User: The target is the mRNA interferase YafO from Halomonas.

Target sequence: MAKVFTTTQLRDALGEDSFRQLRDEFLDWLQVGEYEHITFGKDSAFRTPRLAVDEELRHVHLIPIFDEAARDQWLLRYQRRSRKTSSRILVYTRGYYDPEKYLLIDILDEPDGHDLMCQDPQLINALAELAERFRQQY

Starting minibinder: MVSLLEIAEKVEKLSKGANLIAKELASTVVYIAKKKLKKGEKTVEFSPETLEAYLKFLDWLANGGVGTISFKEARKFFEAIVKSLLQ

A model of the two together, with the target as the first chain:
């Protein structure tokens, strides 16, 4: 049975009800898959920096809220059962010892969220350090 | 049988006091309704089941996205609404 944790910073940013609801959406996405889930989409690994790769940092794309053109493409892809992508991503990792444990780390928001993967390696490295601490324990 | 303009306006209004996730779901419904309005559509036909889901979704939003139903139920209602609008 999958168990989902969140970082303190993500919980603080979302507030009490929303972080629990985000966990529930993540669990649903794991169960029903990216093609059935309306608001969660494509899942991908980070390719840089080295710590993000080593700690298996991943991101899942989220439905765009502000970019109308991106939202149009997202909904079209949902209807066509294609992989849904956006500039809005949820960064997460899996446990090293227990692959049924997950940590939700942060949301990198529109308009530049996805671009930060390449443009801000210090930010991504900080997120990967959170993944490293989690994976030392789970 | 259900006004698209009413859907967009009511869902957006009720979502203003809701938590972030509820606002995300609401904004998705509003966007689809507005896009159909831009194409010249005025109404959508909801099955009785979808109409019930819509009314419960509105109630959930009105309570800030934490009401008397579970989030899993609210999500099912959201999915029914979106699938119906996208037909």
């Amino acid at each position: 049975m999958a168990k989902v944790f969140t970082t303190t910073q993500l919980r603080d940013a979302l507030g009490e009800d929303s972080f629990r609801q985000l966990r529930d959406e993540f669990l649903d996405w794991l169960q029903v898959g990216e093609y059935e889930h309306i608001t969660f989409g494509k899942d991908s690994a980070f390719r840089t920096p080295r710590l993000a790769v080593d700690e298996e940092l991943r991101h899942v794309h989220l439905i765009p809220i502000f970019d109308e053109a991106a939202r149009d493409q997202w909904l079209l892809r949902y209807q066509r059962r294609s992989r849904k992508t956006s500039s809005r991503i949820l960064v997460y990792t899996r446990g090293y010892y227990d692959p049924e444990k997950y940590l939700l780390i942060d949301i990198l928001d529109e308009p530049d969220g996805h671009d930060l993967m390449c443009q801000d390696p210090q930010l991504i490295n900080a997120l990967a350090e959170l993944a490293e601490r989690f994976r030392q324990q789970y | 049988m259900v006004s698209l303009l009413e859907i967009a306006e009511k869902v957006e209004k009720l979502s203003k006091g809701a938590n972030l996730i509820a606002k995300e779901l609401a904004s998705t419904v509003v966007y689809i309704a507005k896009k159909k309005l831009k194409k010249g559509e005025k109404t959508v036909e909801f099955s009785p089941e979808t109409l019930e889901a819509y009314l419960k979704f509105l109630d959930w939003l009105a309570n800030g996205g934490v009401g008397t139903i579970s989030f899993k139920e609210a999500r099912k209602f959201f999915e029914a609404i979106v699938k119906s609008l996208l037909q």

Expert: All structures and binding effects described here come from computational prediction, with none measured in a laboratory.

User: Rank I21L+E79F against the starting design: which binds more strongly?

Expert: The starting design, by a wide predicted margin. Binder I21, in helix 2, rests against target S18, Q21 and L22, while E79, in helix 4, meets target I38. The candidate has no reliable pose, and either mutation could be responsible.

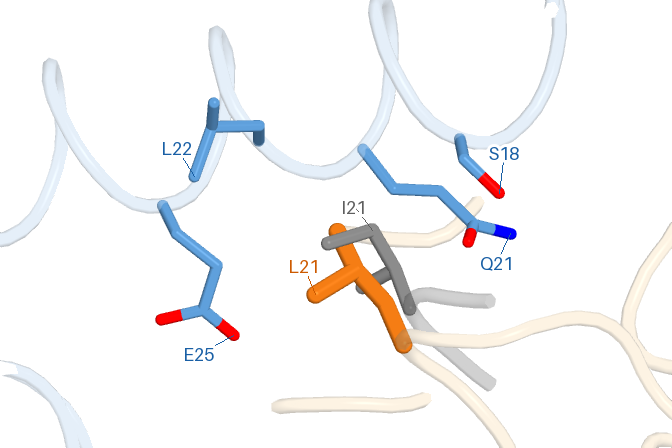
I21L near target S18, Q21 and L22, with the old side chain gray, the new one orange and target residues blue. Throughout, dashed lines are the polar contacts of just the one model drawn; the text follows the consensus of the predictions, so the two can differ.

User: Will F78W let the binder engage the target more strongly?

Expert: No, about as strongly in the model. Both rings at this helix 4 position lie against the target's loop residues I38 and T39, so the larger one seems tolerated without adding much. The starting design remains the working design.

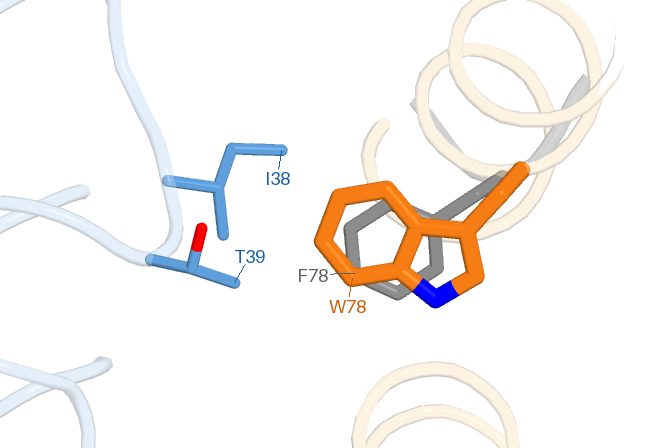
F78W beside target I38 and T39.

User: Is I21V+E24N likely to hurt the interaction?

Expert: Yes, it is predicted to hurt badly. The shorter valine loses target L22 and the backbone hydrogen bond to S18. Asparagine at binder position 24, also in helix 2, still touches target I65 but gives up glutamate's salt bridge to R88. Either loss could matter.

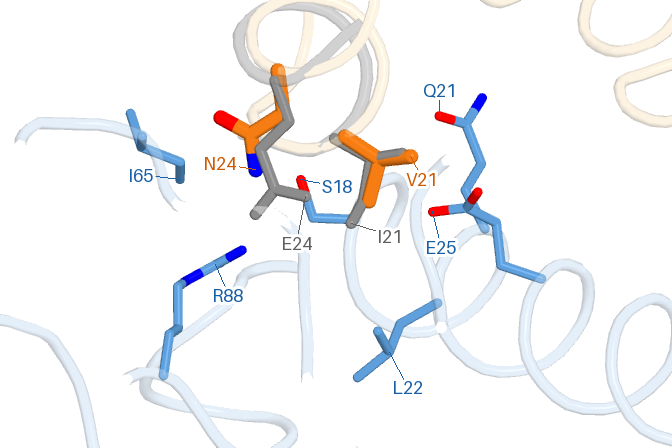
I21V+E24N with target S18, L22, I65 and R88.

User: How does R75M+V82S change affinity?

Expert: It probably lowers it, the model says. In helix 4, binder R75 forms salt bridges with target E25 and D28 and a hydrogen bond with H37; methionine only leans on E25. Serine at 82 nearly loses valine's hydrophobic contact with target I38. Their effects can't be separated here.

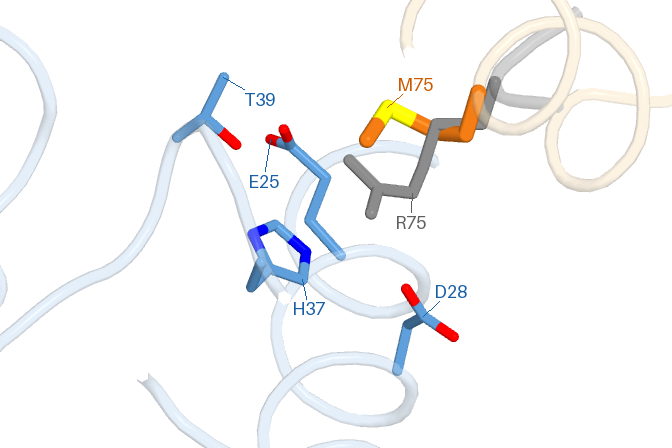
R75M with target E25, D28 and H37.

User: Which binds more strongly, K35L or the working design?

Expert: The working design is predicted to be far stronger. Binder K35, in helix 2, lies against target D72 and forms a salt bridge with it. Uncharged leucine hardly reaches that aspartate, which suggests the charge pair matters.

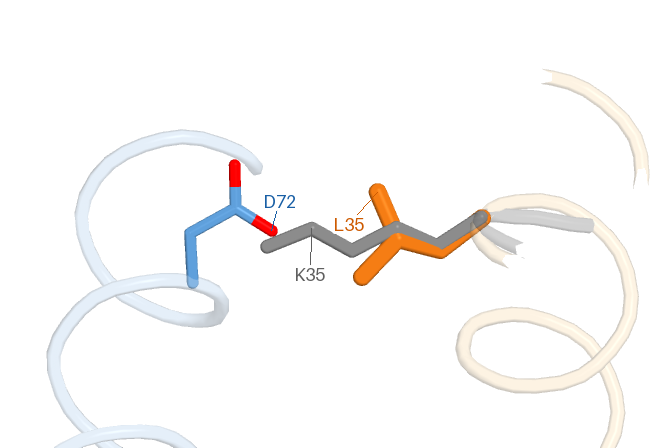
K35L opposite target D72.

User: Will L20N+K35L tighten the interaction?

Expert: No, predicted binding is much weaker. Binder position 20, in helix 2, keeps its backbone hydrogen bond to target S18, but the D72 salt bridge is gone again. K35L alone could account for the drop.

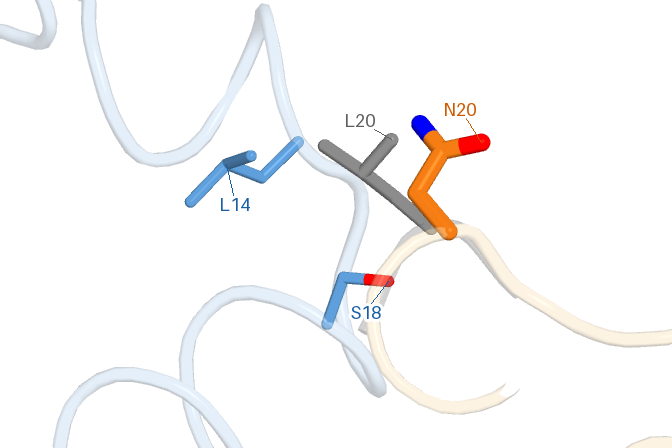
L20N near target L14 and S18.

User: Is R75Q likely to do harm?

Expert: No, it should help, according to the prediction. Glutamine gives up arginine's salt bridges and only grazes target D24, E25, D28 and H37. Elsewhere, binder S27 gains a hydrogen bond to target R71, and binder N19 meets target D17. The local contacts don't explain the gain, but the salt bridges appear dispensable. R75Q joins the working design.

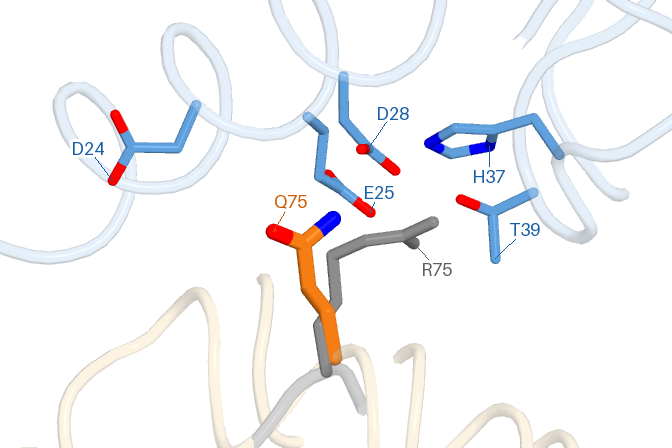
R75Q among target D24, E25, D28 and H37.

User: What does F71L+E79K do to affinity?

Expert: It probably lowers it sharply, and no dependable pose is predicted. Binder F71, in helix 4, spreads its ring across target Q21, D24 and E25. Leucine removes that flat surface while lysine reverses the charge beside target I38, so the cause is unclear.

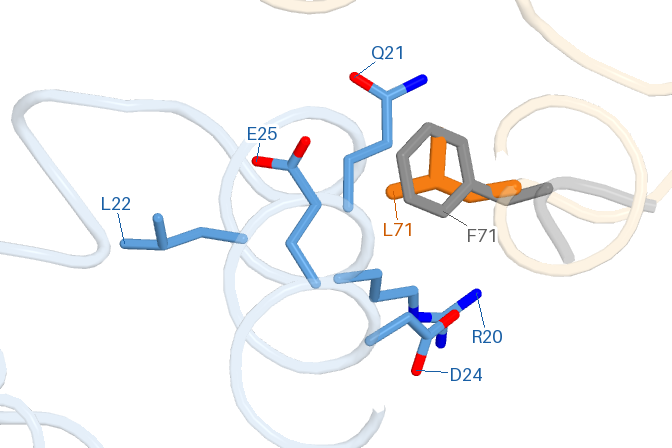
F71L with target Q21, D24 and E25.

User: How does F71G rank against the working design?

Expert: They look equivalent in the prediction. The ring's contacts vanish, but the glycine backbone hydrogen-bonds to target Q21 and D24. Binder W60 also reaches target Q21, and binder K72 bonds to target Q31, while binder N19 and I21 lose hydrogen bonds. The rearrangement seems to break even, and F71 stays.

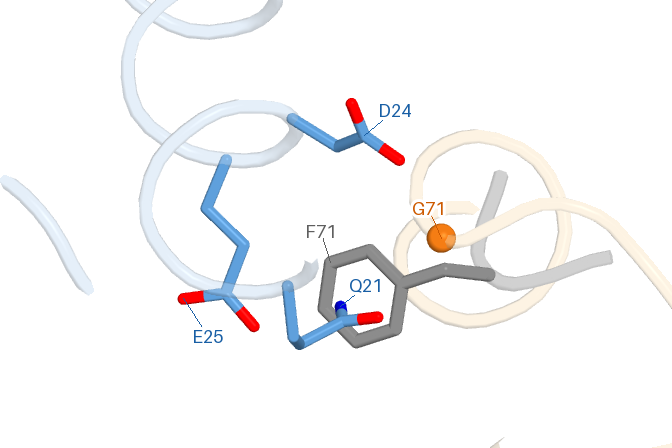
F71G facing target Q21, D24 and E25.

User: Will Y31K+F71Y give stronger binding?

Expert: No, the model ranks it far lower and cannot place it reliably. Binder Y31, in helix 2, lies against target E68, R71, D72 and L75, hydrogen-bonding to D72 and the E68 backbone. Lysine may suit the acids but lacks the ring, and the hydroxyl added at binder position 71 could also be responsible.

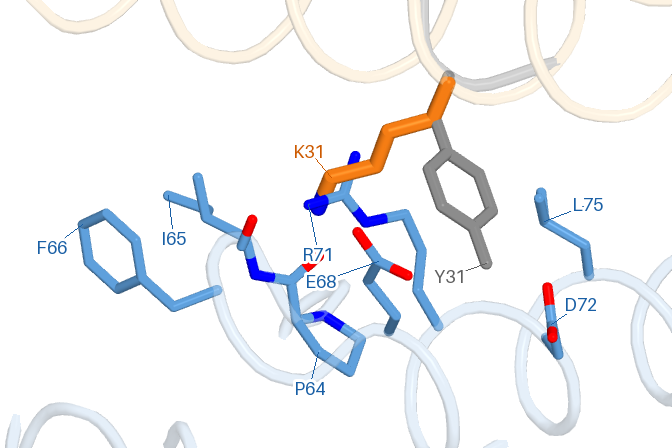
Y31K laid onto the earlier design's pose, near target E68, R71, D72 and L75.

User: Is F71I likely to hurt?

Expert: Yes, the predicted loss is large. Isoleucine touches target Q21 and D24 but misses E25, and hydrogen bonds to target S18 and R71 disappear elsewhere. Since glycine is tolerated, perhaps a branched side chain neither matches the ring's fit nor lets the backbone approach.

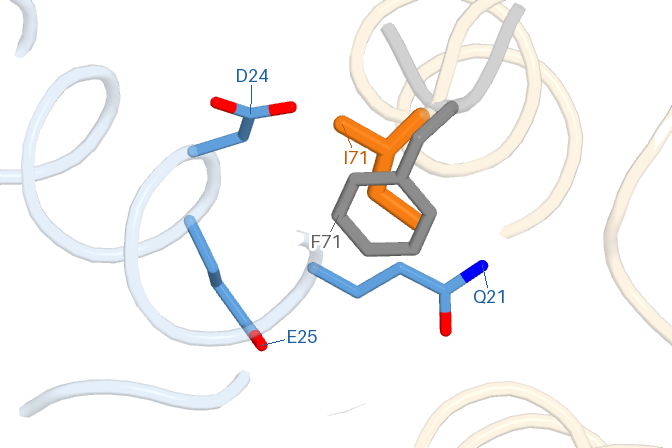
F71I beside target Q21, D24 and E25.

User: How does Q75Y+F78W affect affinity?

Expert: It probably raises it, going by the model. Where glutamine made only glancing contact, tyrosine settles against target E25, H37 and T39, hydrogen-bonding to H37 and T39, including the T39 backbone. Binder W78 keeps target I38 and T39. F78W alone was neutral earlier, so the tyrosine, a ring with a polar tip, is the likelier source. Both are carried forward.

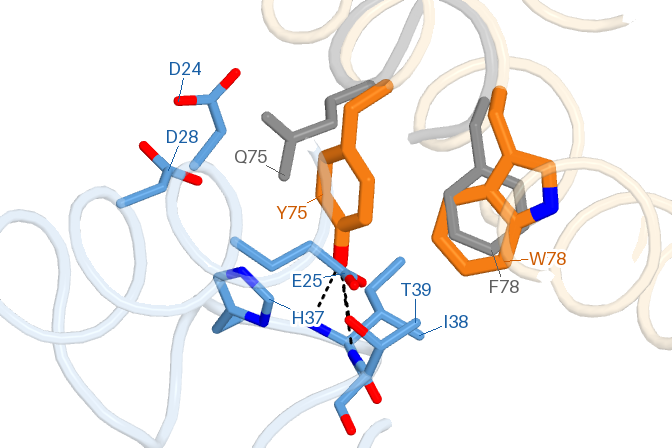
Q75Y+F78W with target E25, H37, I38 and T39.

User: Rank Y31H+D59E against the working design.

Expert: The candidate appears stronger in the prediction. Histidine keeps a ring against target E68 and R71 and a hydrogen bond to D72, though the bond to the E68 backbone goes. Binder T28 gains a hydrogen bond to target R71, perhaps because the smaller ring leaves room. Position 59, in binder helix 3, has no lasting target contact either way, but neither mutation is tested alone. Both enter the working design.

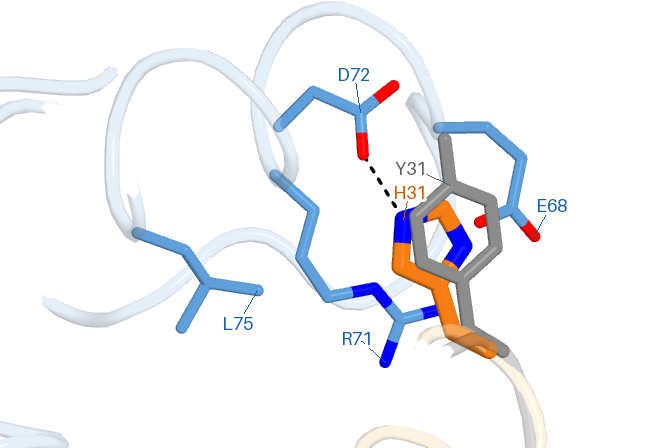
Y31H with target E68, R71 and D72.

User: Will I21F+E79L strengthen the interaction?

Expert: No, it is predicted to be far weaker, with no trustworthy pose. Phenylalanine may crowd the space by target S18, Q21 and L22. Leucine looks chemically suited to target I38, but its own effect is hidden in the pair.

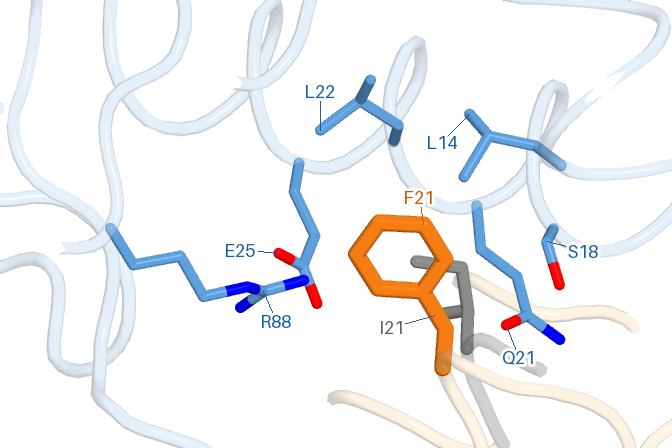
I21F near target S18, Q21 and L22.

User: Is G65Q likely to weaken binding?

Expert: Yes, the model expects it to. Binder G65 sits in a loop and hydrogen-bonds through its backbone to target Q21. Glutamine only brushes that residue, and the binder loses contacts with target L14, D17 and S18 while gaining others at T39, I63 and I65. A side chain here may shift the loop and the binder's seating.

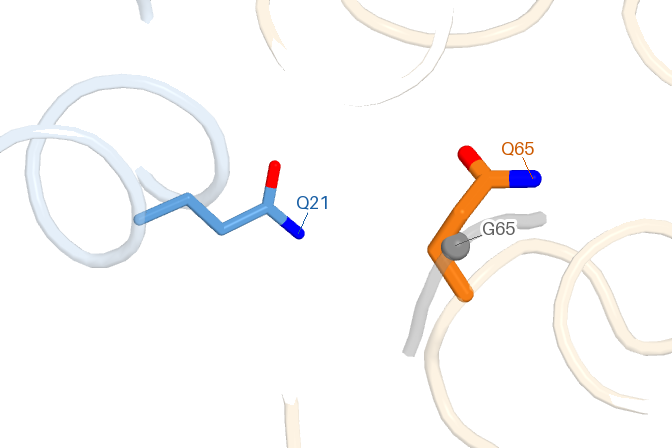
G65Q beside target Q21.

User: How does H31N change affinity?

Expert: It probably lowers it greatly, as the model finds no convincing pose. Asparagine can form hydrogen bonds, but it is shorter and has no ring to lay against target E68 and R71. Polarity alone seems insufficient.

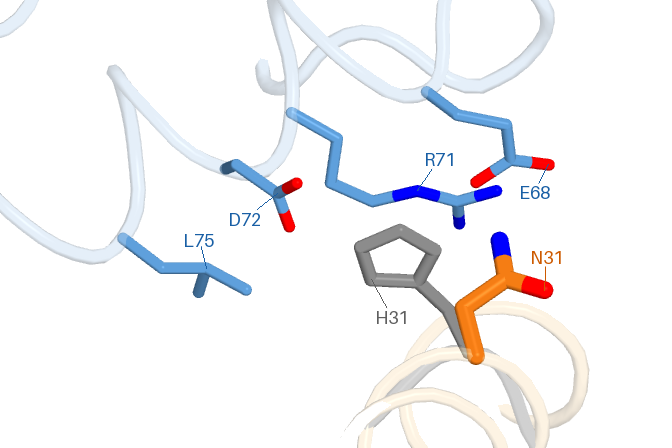
H31N laid onto the earlier design's pose, near target E68, R71 and D72.

User: Which is stronger, I21Q+K35Y or the working design?

Expert: The working design, by a large predicted margin; the candidate's pose is uncertain. Glutamine puts a polar group in isoleucine's place by target S18 and L22, and tyrosine cannot form the salt bridge to target D72. Both are plausible causes.

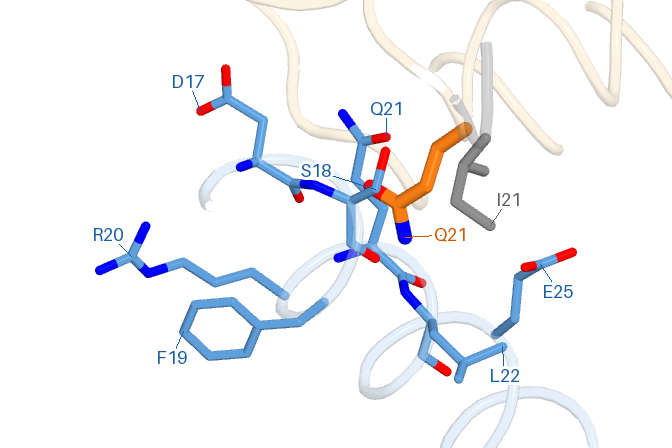
I21Q near target S18, Q21 and L22.

User: Will E24S+L25F help the binder engage the target?

Expert: No, predicted binding falls steeply, without a reliable pose. Serine lacks the charge to pair with target R88. Next door in helix 2, binder L25 only skims target E25 and T39, and phenylalanine might not fit there. The two effects remain entangled.

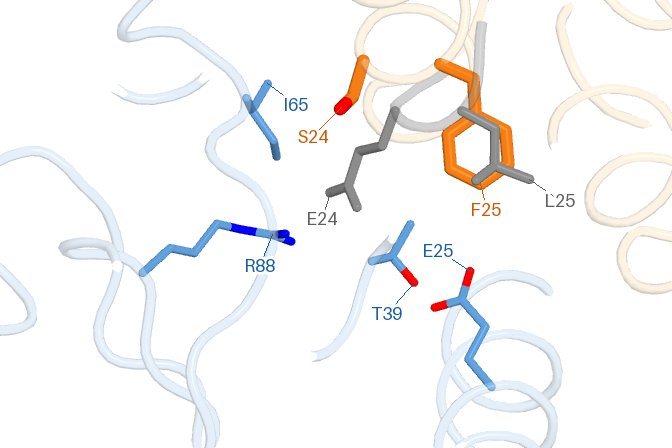
E24S+L25F with target E25, T39, I65 and R88.

User: Is H31R likely to hurt the interaction?

Expert: Yes, severely in the prediction, which yields no settled pose. Arginine might pair with target E68 or D72, but it brings a long, positive side chain close to target R71. Together with the asparagine result, this suggests that a ring matters more than charge here.

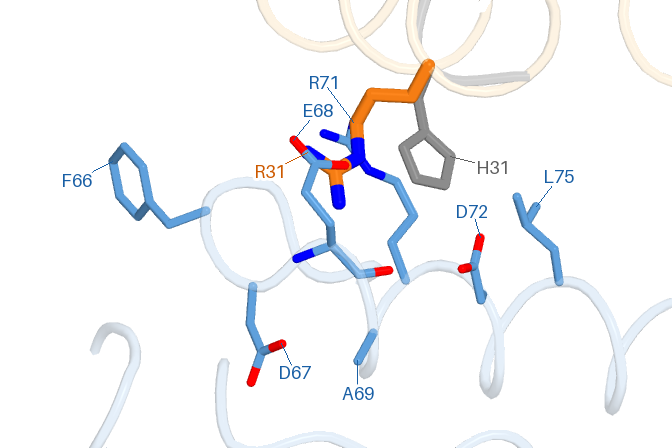
H31R laid onto the earlier design's pose, near target E68, R71 and D72.

User: Which design comes out best overall?

Expert: The one carrying Y31H+D59E+R75Y+F78W relative to the start. It is predicted to bind far better than the starting design, with a confidently modelled interface.

Final sequence: MVSLLEIAEKVEKLSKGANLIAKELASTVVHIAKKKLKKGEKTVEFSPETLEAYLKFLEWLANGGVGTISFKEAYKFWEAIVKSLLQ

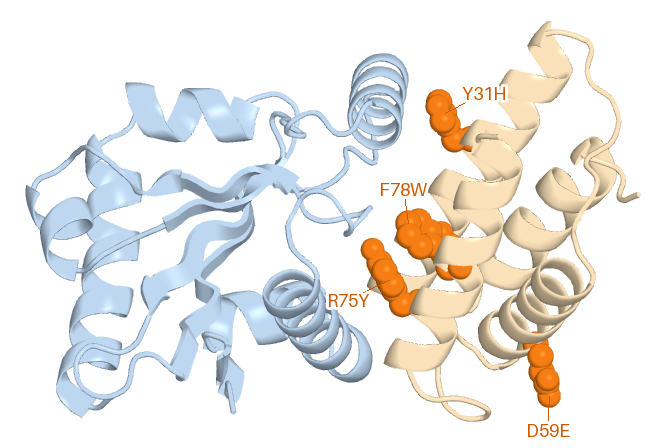
The final complex, with the target pale blue, the binder pale orange and side chains that differ from the start as orange spheres.

User: What does this target want from a binder?

Expert: The predictions favor an interface carried by binder helices 2 and 4. In helix 2, they favor lysine at 35 to pair with target D72, and a hydrogen-bonding ring at 31, histidine or tyrosine, against target E68, R71 and D72. They also support keeping I21 by target S18 and L22, and E24 for target R88, though these were changed only in pairs.

In helix 4, they favor tyrosine at 75 to reach target H37 and T39, over an arginine aimed at the nearby acids. Either phenylalanine or tryptophan serves at 78 against target I38. Position 71 takes phenylalanine or glycine opposite target Q21 and D24. Binder E79 and V82 also meet target I38 and are safest kept, although neither was changed alone. In the loop, glycine at 65 is preferred for its backbone bond to target Q21.

The predictions argue against removing the charge at binder position 35, replacing the ring at 31 with asparagine or arginine, putting isoleucine at 71, or adding a side chain like glutamine at 65.